# Editing a minibinder against a spore coat protein U/FanG domain-containing protein

The target was a spore coat protein U/FanG domain-containing protein from an Acidobacteriota bacterium.

Target sequence: MMQGRGSEFMMRYSSLLIAACLVVSATAYGASNTSPLEINAVVVANCQIVTSDLAFGAYDPLVEHATRELDGSAQVTMLCTRSSRAEIIIDSGRNPLGISRSLSGGTQHVSYQLYRDAGRTQVWGSAGNALQFVSNGVARPQQFVVYGRIPPGQEVASGVYTDVVTATVEF

Starting binder sequence: QRKRKRKTSEIKVYMVPPPSEGSLEQEAEYERELAERAREKERRFERMLSRQNGDDDEDDDDQ

Folding the sequences together gives this model.
Amino acid sequence: MMQGRGSEFMMRYSSLLIAACLVVSATAYGASNTSPLEINAVVVANCQIVTSDLAFGAYDPLVEHATRELDGSAQVTMLCTRSSRAEIIIDSGRNPLGISRSLSGGTQHVSYQLYRDAGRTQVWGSAGNALQFVSNGVARPQQFVVYGRIPPGQEVASGVYTDVVTATVEF
Amino acid sequence: QRKRKRKTSEIKVYMVPPPSEGSLEQEAEYERELAERAREKERRFERMLSRQNGDDDEDDDDQ
């Protein structure tokens, strides 16, 4: 009864298989090369402004507007970079009249005013009368209404009366 | 100390003539002017929405 050859043969095969695995493991020692890339950008504060014109319609100081004001409105549309503090100024126009404004028909004038509110109590101007706001960002334009009023009873010749005001955003 | 930037837009403010008065030529010319202004305002609004603007203008620094 000779049993010694089987166990020696199995141990020799096991040793060879272990050596082969070690060699394969040593050859899998690859590496990758990477370098950091610095990418920098600066977001600059910016604004764009677009305005509509303000049409009051027909002014009849003898009949409809003898005792009733004529109201009108325009739109100011803003597109600014997000979180910008800004203000919108409207100047006194080409035909200023003391603390008010006027429409010119050439030799005659019709007084009018511009306001920040629908109740027409807050004059829209410069300095302490500017409209202040915080930008919503460029994805959503912000709209503000310019409320205008021509007081009643202004006796003037028939014709077209005009003014030009400049809206300015400072940011 | 940061310098604040400024952008401007003009608002024409007007009242229209009564329908039974005035010169027809004068009214027609005035309405043509208003239509031209309205188209320019619409183009500016469309440019603003498009936000195409890296090079919208080099020339803003003419004072």

Binding was never measured, and every structure and outcome here is a computational prediction.

Step 1. The binder edit Lys5→Glu was predicted to be neutral and was not kept. At the start of the binder's strand, both residues lay against target Phe171 and made a backbone hydrogen bond with it. Glutamate lost a hydrogen bond to the backbone of target Ala45, apparently at little cost.

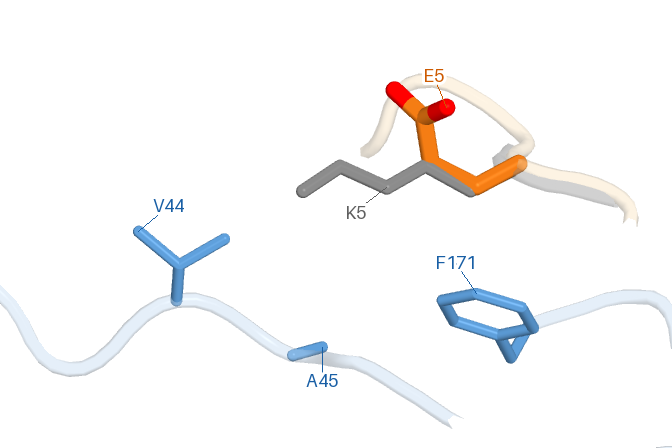
Binder edit Lys5→Glu beside target Val44, Ala45 and Phe171, with the old side chain gray, the new one orange and target residues blue. In every panel, a dashed line is a polar contact in that particular model; some don't hold up in repeat predictions, and the text doesn't count them.

Step 2. Ile11→Tyr, midway along the binder's strand, was predicted to be strongly deleterious and was discarded. Isoleucine had nestled against target Thr51, Asp53 and Val165, pairing its backbone with Val165. With tyrosine, the binder could not be placed reliably. The aromatic ring may have been too large for this site, though no trustworthy new contacts were available to confirm that.

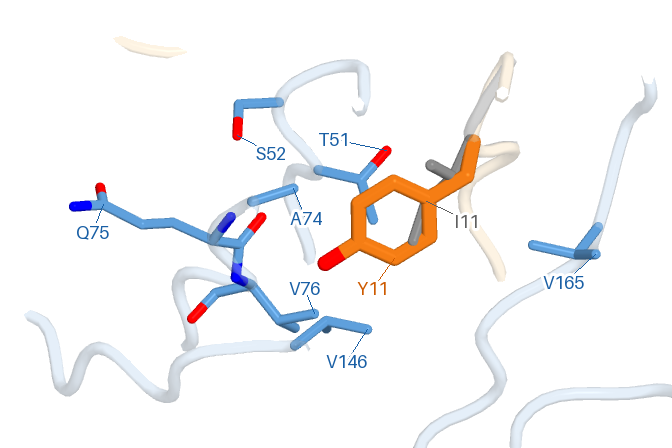
Binder edit Ile11→Tyr with target Thr51, Val76, Val146 and Val165.

Step 3. Together, Lys12→Glu in the strand and Phe45→His in the binder's helix were predicted to be neutral, so neither stayed. Glu12 brought a negative charge near target Asp53 but preserved the backbone hydrogen bonds, which may explain the tolerance. His45 only grazed target Val50, whereas phenylalanine had rested on target Thr77.

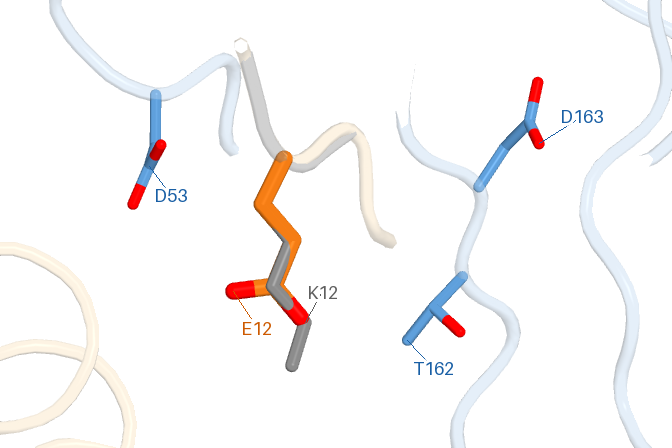
Binder edit Lys12→Glu near target Asp53, Thr162 and Asp163.

Step 4. The helix edit Tyr30→Arg was predicted to be neutral and was set aside. Tyrosine had leaned on target Val160, which arginine scarcely reached, suggesting that this hydrophobic contact contributed little.

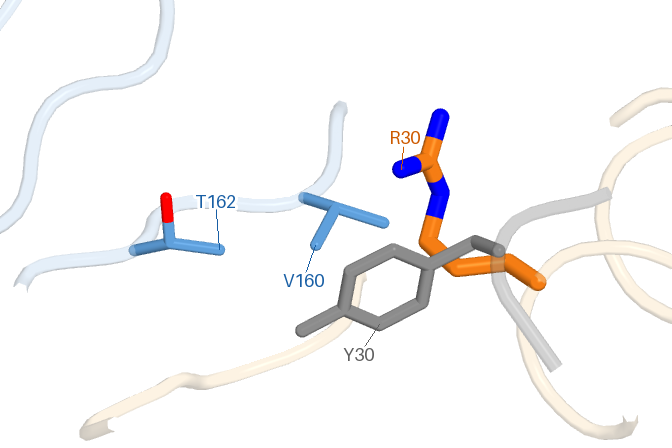
Binder edit Tyr30→Arg beside target Val160 and Thr162.

Step 5. For Glu21→Asp, in a binder loop, the prediction was neutral. Neither acidic residue held a lasting contact with the target, and the starting sequence remained the best design so far.

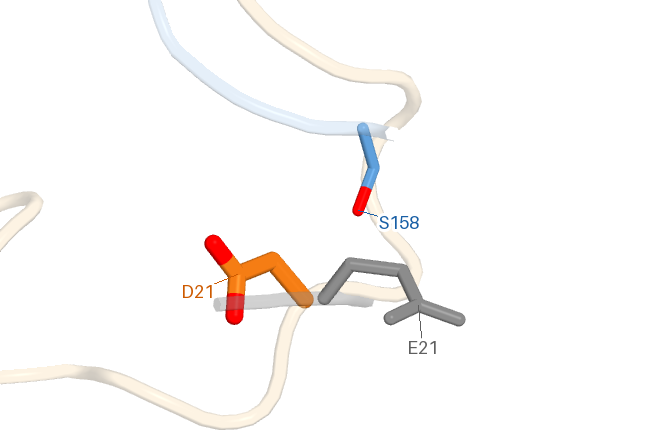
Binder edit Glu21→Asp with target Ser158.

Step 6. Phe45→Leu, in the helix, was predicted to be beneficial and gave a new best design so far. Leucine retained the contact with target Thr77 and added target Val50, while binder Met48 gained target Ile49. A branched aliphatic side chain probably fitted this patch better than the flat rings of phenylalanine or histidine.

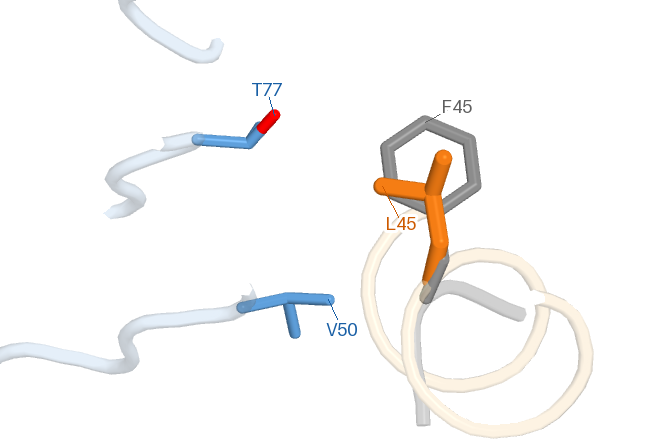
Binder edit Phe45→Leu beside target Val50 and Thr77.

Step 7. The pairing of Arg4→Lys, just before the strand, and Met15→Ala, at its far end, was predicted to be neutral and was dropped. Lys4 lost a hydrogen bond to the backbone of target Glu170. Ala15 kept its backbone pairing but gave up hydrophobic packing with target Tyr59, Leu103, Val110, Ile150 and Tyr161. New contacts from binder Val16 and Pro17 may have offset that surprisingly well tolerated loss.

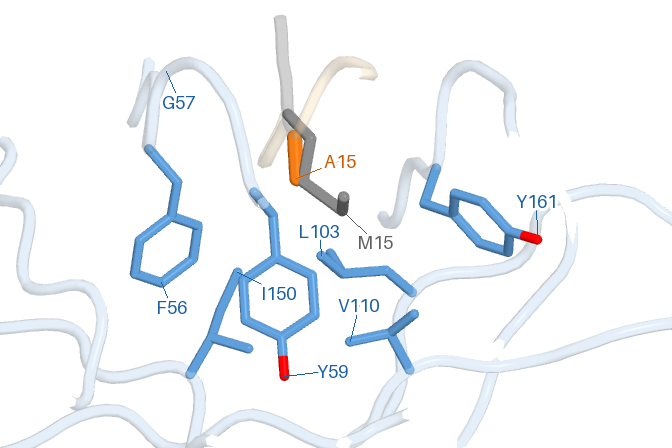
Binder edit Met15→Ala among target Tyr59, Leu103, Val110, Ile150 and Tyr161.

Step 8. Lys7→Met and Ile11→Arg in the strand, with Arg37→Trp in the helix, were predicted to be strongly deleterious and were rejected. Previously, Lys7 had touched target Phe171, Ile11 had sat against target Val165, and Arg37 had formed a salt bridge with target Asp53. No dependable complex emerged afterward. Burying a charge at position 11 was a plausible cause, but the three effects could not be separated.

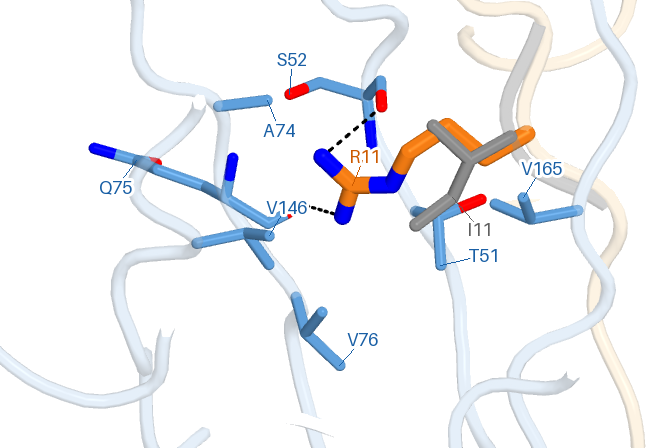
Binder edit Ile11→Arg with target Thr51, Val76, Val146 and Val165.

Step 9. A strongly deleterious prediction followed from Glu10→Ile, Ile11→Val and Lys41→Ala, and none was retained. In the strand, Glu10 had made a salt bridge with target Arg94, while helix residue Lys41 had bonded to target Thr51 and Asp53. The edits removed both charged groups and shortened the side chain at position 11, leaving the binder's placement uncertain. Lost polar contacts, looser packing or both could have been responsible.

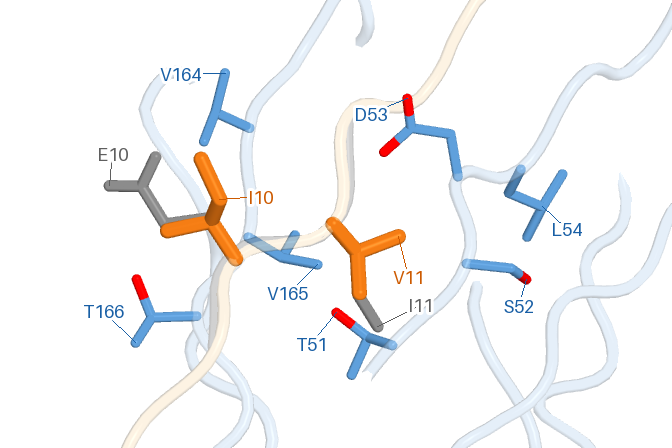
Binder edits Ile11→Val and Glu10→Ile with target Thr51, Asp53, Val164 and Val165.

Step 10. Arg6→Gln and Thr8→Val, both in the strand, were predicted to be neutral and were not adopted. Gln6 replaced a salt bridge to target Glu170 with a hydrogen bond. Val8 covered target Thr166 and Thr168 as the similarly shaped threonine had, so the hydroxyl seemed dispensable.

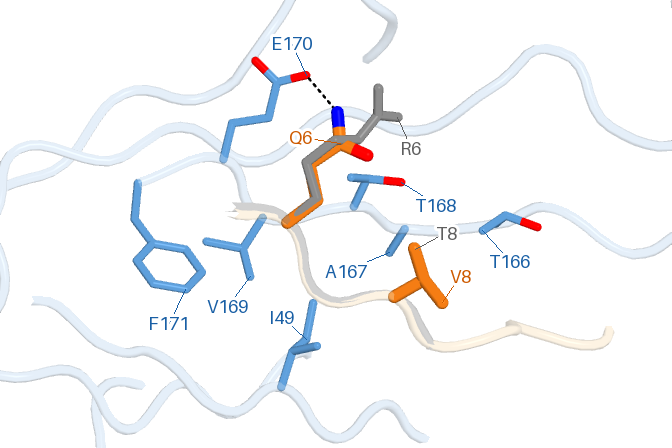
Binder edits Arg6→Gln and Thr8→Val beside target Thr166, Thr168 and Glu170.

Step 11. Met15→Ile was predicted to be neutral, so methionine stayed at the strand's end. Isoleucine still met target Tyr59, Leu103 and Tyr161, and exchanged Val110 and Ile150 for Phe56. Methionine, alanine and isoleucine all preserved the backbone bond to target Tyr161, which perhaps mattered more than filling the pocket.

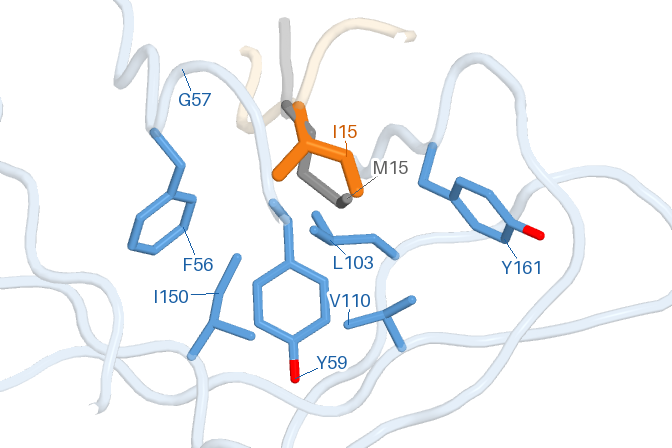
Binder edit Met15→Ile among target Phe56, Tyr59, Leu103 and Tyr161.

Step 12. With Arg6→Lys in the strand and Gln52→Glu in the helix, the predicted effect was neutral, and neither was carried forward. Lysine conserved the positive charge and the salt bridge to target Glu170. Glu52 lost a hydrogen bond to the backbone of target Ala139 without an evident penalty.

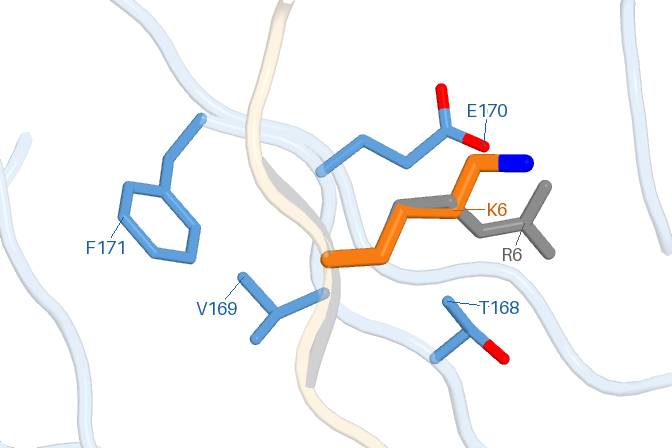
Binder edit Arg6→Lys near target Thr168 and Glu170.

Step 13. Ser9→Asp in the strand and Asp57→Asn in the tail were predicted to be beneficial, and both entered the best design so far. Asp9 kept serine's contacts with target Ile49, Thr51 and Ala167 and added a hydrogen bond to the Thr51 backbone, a role suited to a carboxylate acceptor. Binder position 57 had no stable target contact before or after. Asp9 was therefore the likelier contributor, although it was never tested alone.

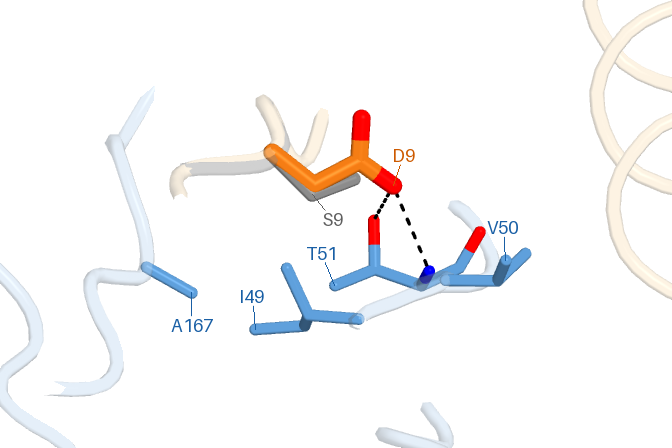
Binder edit Ser9→Asp beside target Ile49, Thr51 and Ala167.

Step 14. Val13→Leu in the strand, Pro18→Asn in the following loop and Gln26→Ala in the helix were jointly predicted to be beneficial, and all were kept. The longer Leu13 remained against target Leu54, Phe56 and Tyr112, trading Leu103 for Val165. Where proline had made no persistent contact, Asn18 hydrogen-bonded to the backbones of target Tyr59 and Val156. Unlike proline, asparagine has a backbone NH to donate. Ala26 merely brushed target Val160. Better packing and extended backbone pairing were both plausible, but no single edit could be credited.

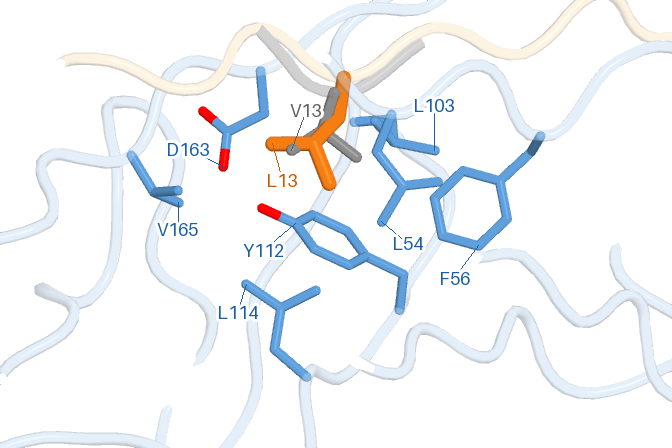
Binder edit Val13→Leu among target Leu54, Phe56, Tyr112 and Val165.

Step 15. Lys5→Arg was predicted to be neutral and was left out. Like glutamate earlier, arginine held on to target Phe171 and lost the bond to target Ala45. Charge appeared to matter little at this strand position.

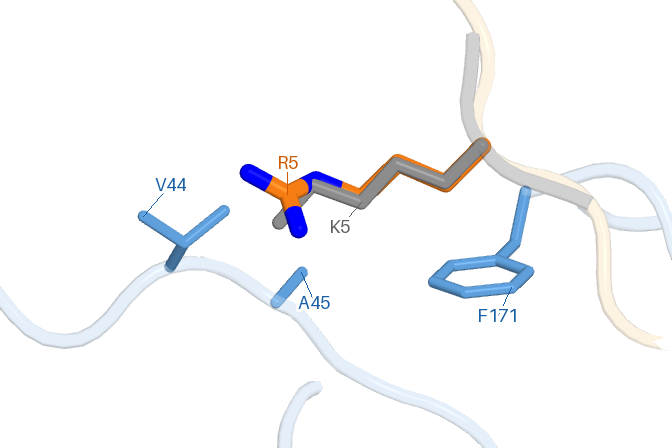
Binder edit Lys5→Arg with target Val44, Ala45 and Phe171.

Step 16. The strand edit Arg6→Ile was predicted to be deleterious, so arginine remained. Isoleucine still lay against target Thr168 and Glu170 but could not form the salt bridge, and farther away binder Asn18 lost its backbone bond to target Tyr59. Since glutamine and lysine had been tolerated, target Glu170 seemed to favor a hydrogen bond donor, whether charged or not.

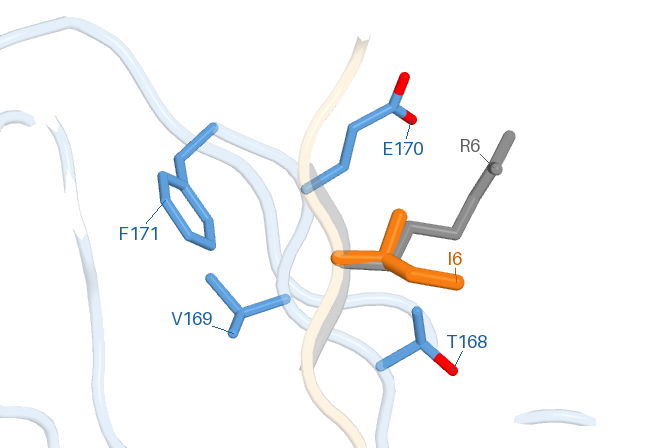
Binder edit Arg6→Ile near target Thr168 and Glu170.

Step 17. Tyr14→Trp in the strand, Glu21→Leu in the loop and Gln52→Lys in the helix were predicted to be deleterious as a group and were discarded. Trp14 maintained its backbone pairing but shifted its packing from target Thr162 to Ala55 and Gly57. Leu21 lost a backbone hydrogen bond that glutamate had by then formed with target Ser158. Lys52 gained contacts with target Leu79, Ala139 and Pro141. These mixed changes did not reveal a clear cause.

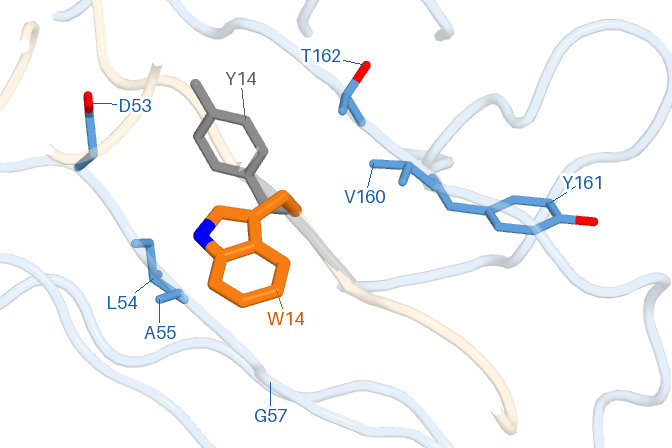
Binder edit Tyr14→Trp beside target Ala55, Gly57 and Thr162.

The best design overall came from step 14 and was predicted to be far better than the start. It carried Ser9→Asp, Val13→Leu, Pro18→Asn, Gln26→Ala, Phe45→Leu and Asp57→Asn.

Final binder sequence: QRKRKRKTDEIKLYMVPNPSEGSLEAEAEYERELAERAREKERRLERMLSRQNGDDNEDDDDQ

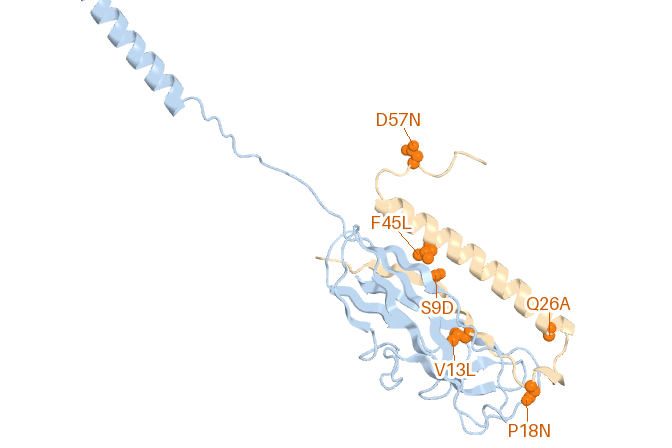
The whole final complex, with the target pale blue, the binder pale orange and side chains that differ from the start as orange spheres.

The predictions favored a binder whose strand, residues 5 to 15, paired its backbone with target strands on both sides and placed aliphatic side chains between them. Isoleucine at binder position 11 looked especially important, since every variant replacing it fared far worse, although only tyrosine was tested alone. Position 6 favored a hydrogen bond donor facing target Glu170, and helix position 45 favored leucine against target Val50 and Thr77. An acceptor at position 9, leucine at 13 and asparagine at 18 each belonged to a favorable combination. Binder positions 5, 15 and 30 tolerated the replacements tried.

The predictions argued against a bulky aromatic at binder position 11 and a purely hydrophobic residue at position 6. Less directly, they cautioned against burying a charge at position 11 or removing the charged side chains of binder Glu10, Arg37 and Lys41.